The starting design was a 72-residue minibinder that lay with its third helix across strands and loops of the target, a glyoxalase-like domain-containing protein.

Target sequence: MQDLEIYVRDLDPVRLAMWLEANLDQILVPPTPFGNKPGLFKAEGRYSDSLIRISVYAEAFGKRFSSVVLEGERLPWDSDLACARSAWRALETEIRCSQGEWQEGDPVQDEKWWRLDERGEQLVVWN

Starting binder sequence: NLGLTQEEAYILFTTIFKYLMERKDDKGMDALLAFMDKVVQDASDEDVTFYIQLRLKLRRRYKADRERRAKQ

Predicted complex (target, then binder):
Amino acid sequence: MQDLEIYVRDLDPVRLAMWLEANLDQILVPPTPFGNKPGLFKAEGRYSDSLIRISVYAEAFGKRFSSVVLEGERLPWDSDLACARSAWRALETEIRCSQGEWQEGDPVQDEKWWRLDERGEQLVVWN
Amino acid sequence: NLGLTQEEAYILFTTIFKYLMERKDDKGMDALLAFMDKVVQDASDEDVTFYIQLRLKLRRRYKADRERRAKQ
């Protein structure tokens, strides 16, 4: 089981659905609201004979960033950064993702994040 | 709705998380994260963002641990 997570500023559900359709082999369940809070969605697709579960969580970091999580045995991207690069091209908004170099005991406030926007890719501390 | 304050929920979920991490209990961890997603689904307006952020934090920690174990 593998999983990828990206953070999307001002997520547009229509662009999200189009991005998923462009990168998965099949959309089984399009992004569908869940729960009581606006901006929470579930979707399902298939990639390389793997079922992919997609979850979207609004306000995952401040009010403007939604987390998009993809889970499956095989995913279209090998890393959060590869996924983030694809999302930036398709969603046309700032994307962030974790650098992924966490070790037990590391302070959360020192976590490094990739930021992708019109200026390029920069590694930042996101607090 | 668990009937817990946010502080109580934080202690509960992080305690269970640490226990499962120490034992490398992947099935237990998957069950914990699935349960927390149901908690997010059912949460009140006051608590939903707290549960979202806690679940995402624990999930990232678990992913990093799995990746570290895979390199060893």

Along that helix, binder I52 and L56 rested against target Y57 and A60, while binder R59, R60, K63 and R66 faced acidic target residues. From helix 2, binder D37 reached target K42 and Y57. Nothing was measured in a laboratory: all structures were modelled, and each effect was judged from the predicted interface. Each variant was compared with the baseline, the best design up to that point.

## Variant 1: I52K and R66P

Together, I52K and R66P in helix 3 greatly reduced predicted binding. The isoleucine had nestled among target K37, L40, Y57 and A60, and the arginine had paired with target D3. No reliable pose emerged. A charge in a largely nonpolar site or a helix-breaking proline could each have been responsible.

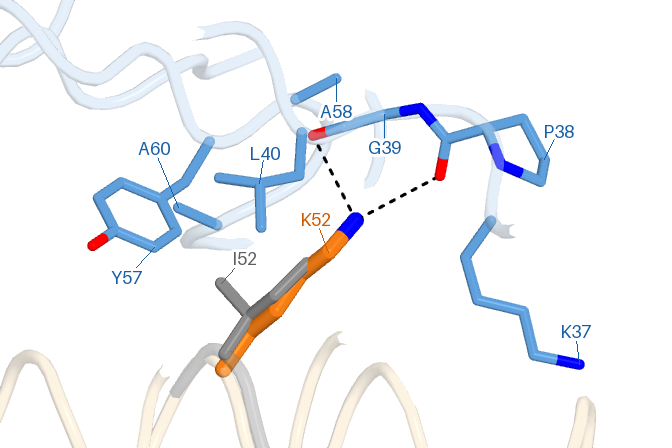
I52K near target K37, L40, Y57 and A60, with the old side chain gray, the new one orange and target residues blue. Only one of the repeated predictions is pictured each time, with dashes for its possible hydrogen bonds; some don't hold up in repeat predictions, and the text doesn't count them.

## Variant 2: V48I and K63L

The helix 3 changes V48I and K63L were expected to hurt considerably. The binder adopted a different pose, with position 48 moving from target K37 to A60. L63 touched target M1 but could not reproduce the lysine's salt bridge to target D80 or its hydrogen bond to the D3 backbone, which may have helped position the helix.

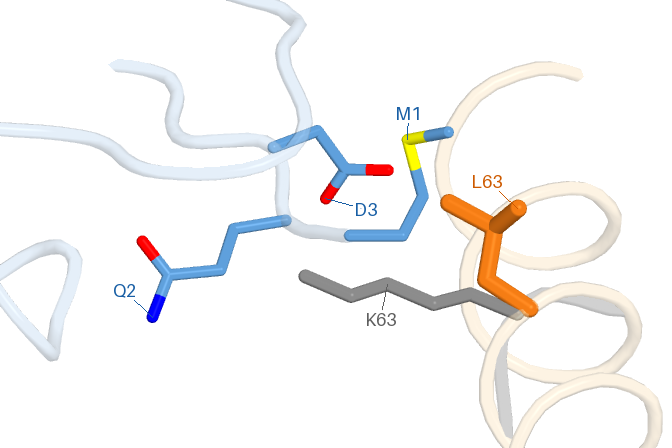
K63L beside target M1, Q2 and D3, with the old binder superimposed on the new pose.

## Variant 3: R61Q and A64L

With R61Q and A64L, predicted binding was essentially unchanged, and the baseline was retained. Both original helix 3 residues had leaned against target W102, and neither replacement held a steady contact. That loop tryptophan therefore seemed to contribute little.

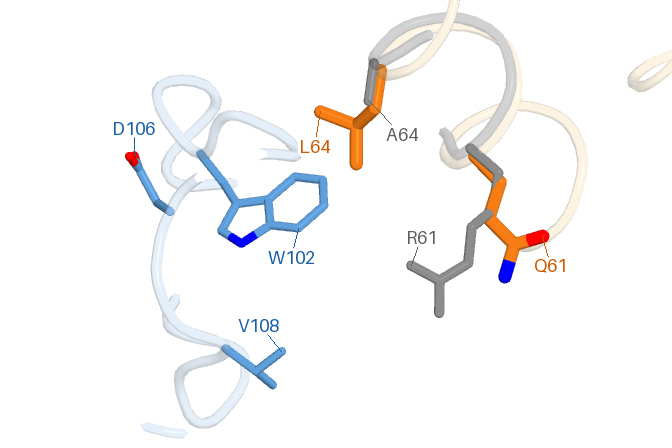
A64L and R61Q near target W102, D106 and V108.

## Variant 4: L56F and R61V

Combining L56F with R61V in helix 3 sharply reduced predicted binding. F56 kept the leucine's target neighbours, Y57, A60 and S67, and added E5 and V69, while V61 lost target W102. Binder R55 also lost its hydrogen bond to target Y57, suggesting that the larger ring gained contact by disturbing its surroundings.

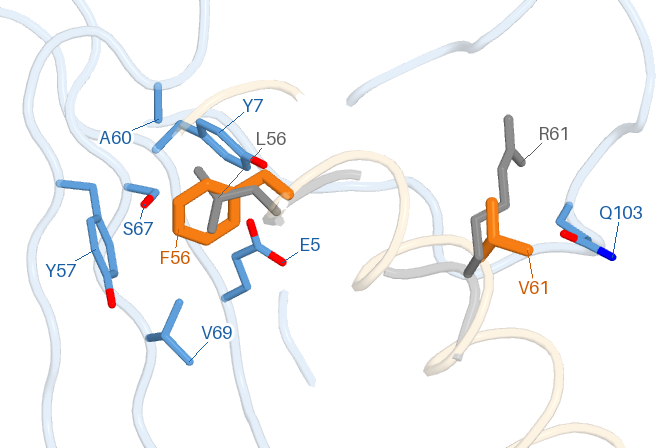
L56F and R61V with target residues including E5, Y57, A60, S67 and V69.

## Variant 5: I52V and A64N

I52V and A64N, both in helix 3, made no appreciable difference to predicted binding and were not kept. The shorter valine gave up target K37 and L40 but still met Y57 and A60, apparently enough here. N64 only grazed target G100 and E101.

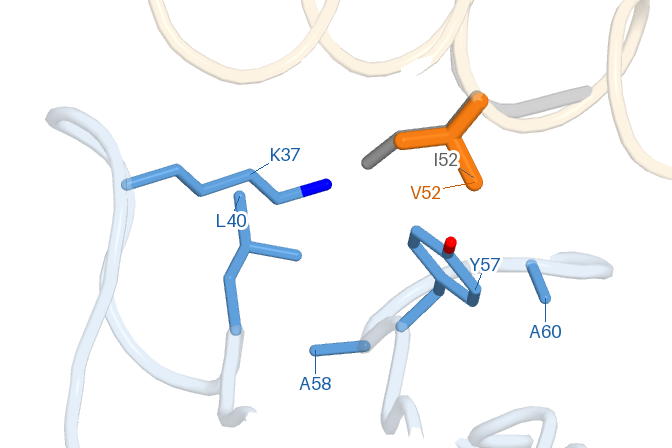
I52V among target K37, L40, Y57, A58 and A60.

## Variant 6: I52L and K63H

After the changes I52L and K63H, predicted binding was much reduced. In an altered pose, L52 rested only on target Y57. H63 touched target M1 and hydrogen-bonded to D3, but the salt bridge to D80 was gone. As in variant 2, losing the lysine's charge may have let helix 3 move, although the differently branched leucine could have contributed.

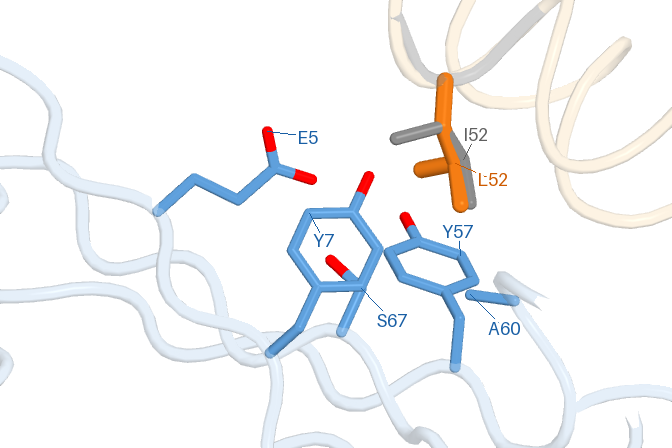
I52L near target E5, Y7, Y57, A60 and S67, with the old binder superimposed on the new pose.

## Variant 7: R59A and R66E

R59A with R66E was expected to hurt severely. Binder R59 had formed salt bridges with D3 and E5 on a target strand, and R66 with the same D3. Neither replacement maintained a contact, and the pose shifted. Removing positive charge while adding a carboxylate probably suited this acidic patch poorly.

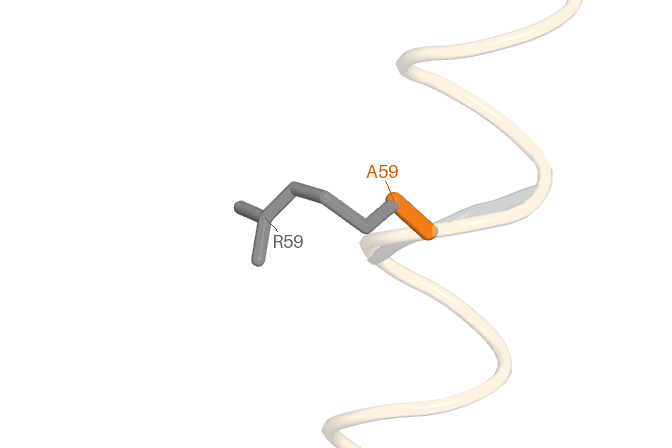
R59A, with the old binder superimposed on the new pose and no target residue near enough to draw.

## Variant 8: R60M and R61E

Introducing R60M and R61E into helix 3 reduced predicted binding by a wide margin. Methionine preserved the contact with target W113 but lost the salt bridges to E5 and E111 and the hydrogen bond to Y7. E61 had no stable partner. Since R61 had been replaceable in variant 3, the polar network of R60 seemed the greater loss, though the added negative charge may also have mattered.

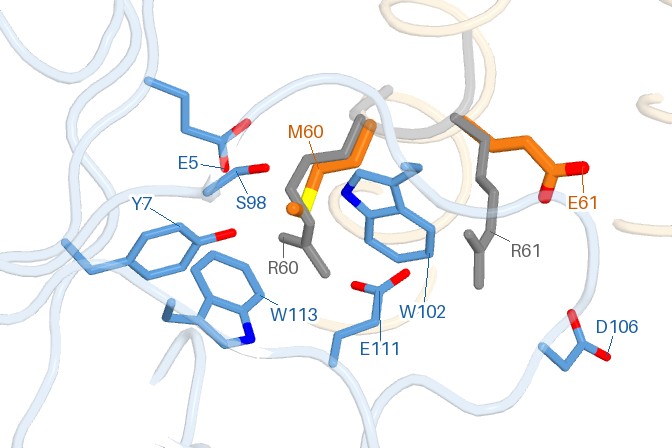
R60M and R61E with target residues including E5, Y7, W102, E111 and W113.

## Variant 9: A43F and R61G

The loop change A43F, paired with R61G in helix 3, was expected to hurt. Position 43 only brushed target N36 before and after, and G61 scarcely reached target W102. Binder I52 lost target K37, and binder R55 its hydrogen bond to target Y57. Glycine's flexibility may have loosened the helix.

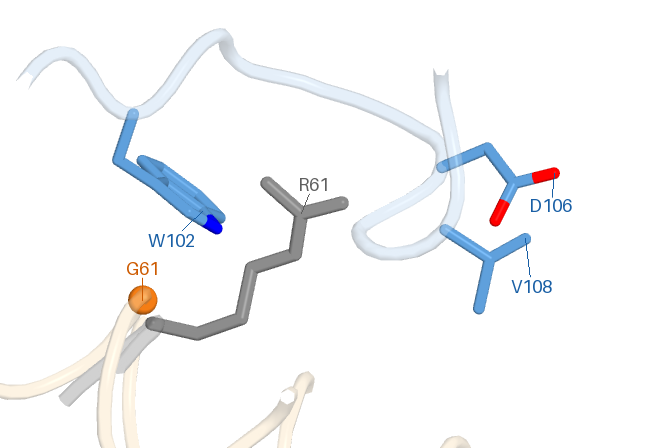
R61G near target W102, D106 and V108.

## Variant 10: Q53L and R61I

For Q53L and R61I in helix 3, predicted binding was strongly reduced. Leucine stayed against target A60 but could not supply the glutamine's hydrogen bond to the backbone of target E59. I61 lost target W102, and binder L56 parted from target A60. The missing hydrogen bond had plausibly held the helix against that target loop.

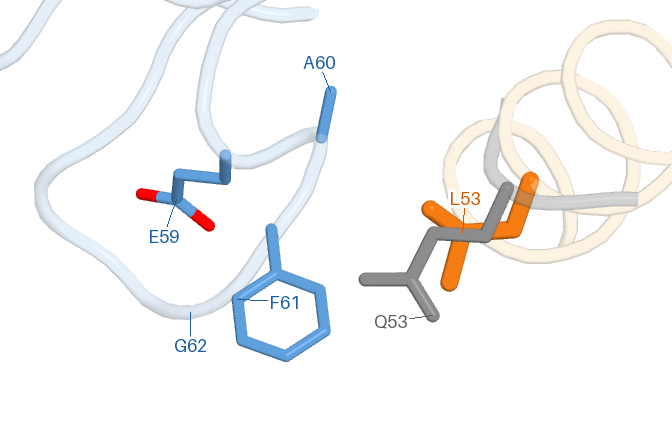
Q53L beside target E59, A60, F61 and G62.

## Variant 11: R55W and R59Y

The aromatic changes R55W and R59Y brought a large reduction in predicted binding. In the baseline, R55 had hydrogen-bonded to target Y57 and R59 had paired with target D3 and E5. Bulky, uncharged rings may have fitted these polar sites badly, but the variant could not be placed with confidence.

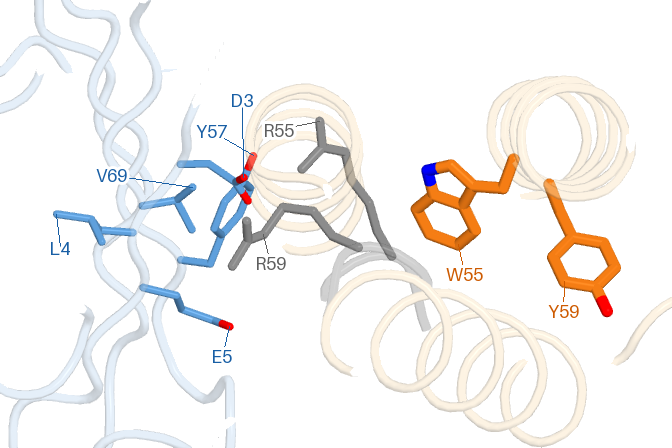
R59Y and R55W near target D3, E5, Y57 and V69, with the variant superimposed on the earlier pose.

## Variant 12: D37N and R59D

D37N in helix 2 and R59D in helix 3 were expected to hurt greatly. The first removed the charge that had paired with target K42, and the second reversed the charge facing target D3 and E5. Repulsion was a likely cause, although there was no dependable pose to inspect.

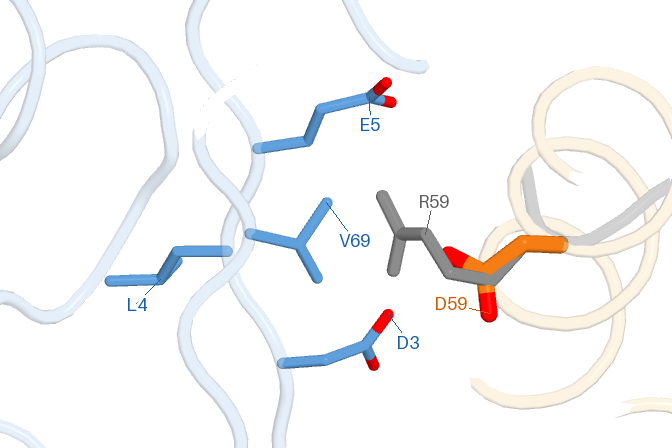
R59D near target D3, L4, E5 and V69, with the variant superimposed on the earlier pose.

## Variant 13: R59Y and R66H

Pairing R59Y with R66H reduced predicted binding. The tyrosine lay against target D3, E5 and V69 without the arginine's salt bridges, and H66 no longer held target D3. Binder helix 2 gained contact with target L40, but that apparently did not make up for the lost charge pairing.

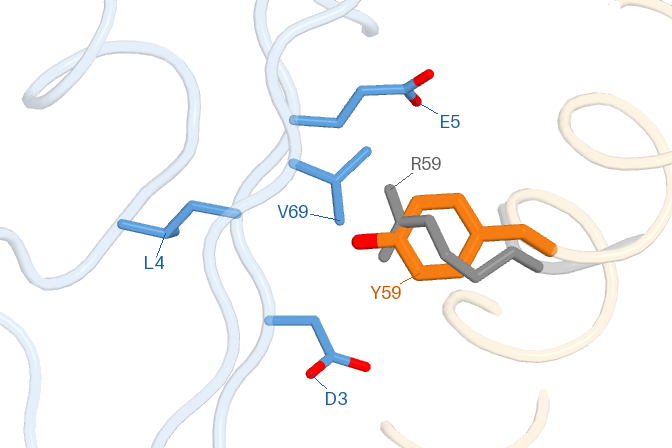
R59Y beside target D3, L4, E5 and V69.

## Variant 14: V40I and D45E

With V40I in helix 2 and D45E in the following loop, predicted binding was improved, and this variant became the baseline. Valine had only skimmed target F34 and L40, whereas the larger isoleucine settled against target Y57, as did binder R55. Position 45 made no lasting contact either way, so fuller cover of the tyrosine was the likelier explanation, though neither change was tested alone.

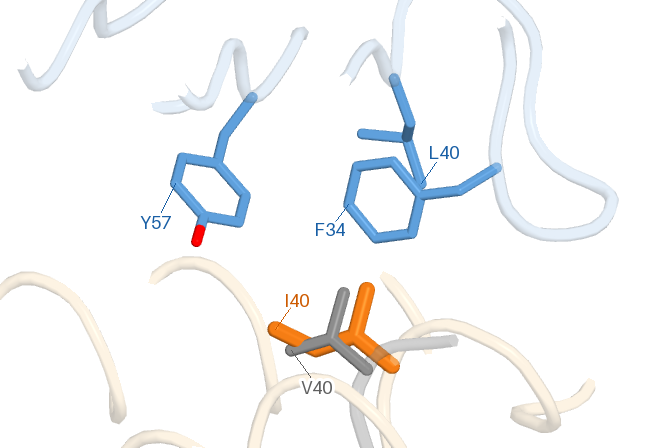
V40I near target F34, L40 and Y57.

## Variant 15: D37F and R55I

D37F and R55I left predicted binding about level with the new baseline and were not carried forward. F37 lay against target Y57 but lost the aspartate's hydrogen bond to it and the salt bridge to target K42, while I55 made no steady contact. New interactions may have compensated, including a hydrogen bond from the binder A43 backbone to target N36.

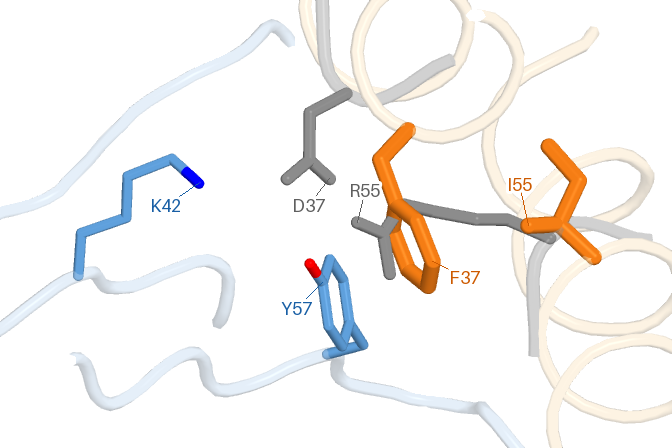
D37F and R55I beside target K42 and Y57.

## Variant 16: R55K and Y62H

The helix 3 changes R55K and Y62H were expected to help, and both entered the baseline. Lysine kept the hydrogen bond to target Y57 despite lying near the like charge of target K42. Position 62 had no consistent target partner before or after. The contacts did not explain the gain.

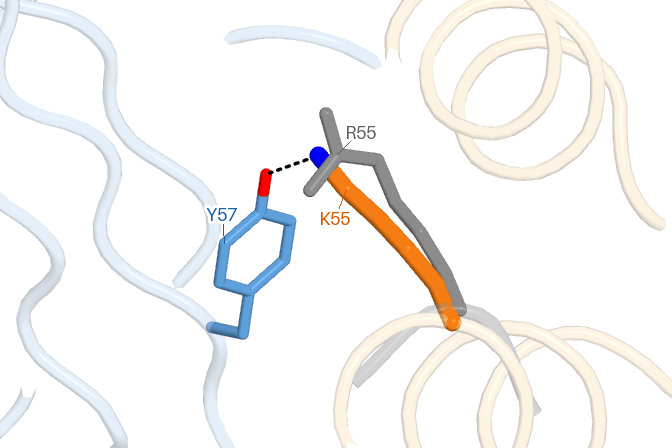
R55K beside target Y57.

## The resulting design and the target's preferences

Variant 16 was the best design overall. It carried V40I, D45E, R55K and Y62H, had a confidently modelled interface, and showed greatly improved predicted binding over the start.

Final binder sequence: NLGLTQEEAYILFTTIFKYLMERKDDKGMDALLAFMDKVIQDASEEDVTFYIQLKLKLRRRHKADRERRAKQ

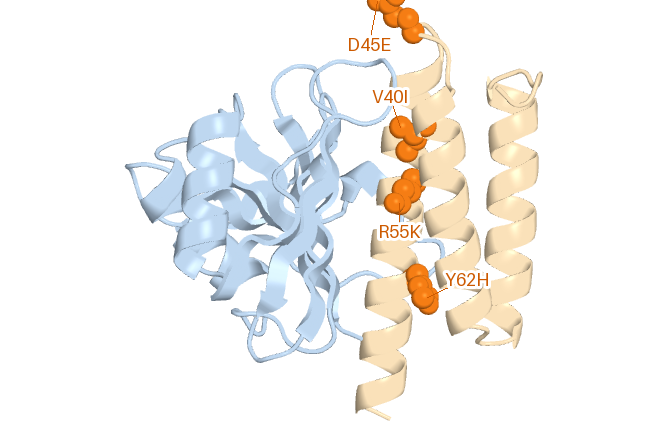
The final complex, with the target pale blue, the binder pale orange and side chains differing from the start as orange spheres.

Because changes came in pairs, preferences at single positions remained inferences. The predictions favored long, positively charged side chains at binder R59, R60, K63 and R66, opposite target D3, E5, D80 and E111. Around target Y57 and A60, they favored moderately sized aliphatic residues: binder I40, isoleucine or valine at 52, and L56. Alongside these, binder Q53 supplied a hydrogen bond to the target E59 backbone. Binder positions 37, 55, 61 and 64 accepted some replacements.

The predictions argued against neutralizing or reversing the charges facing the acidic patch, placing lysine or leucine at binder position 52 or phenylalanine at 56, making position 53 nonpolar, and introducing proline or glycine into helix 3.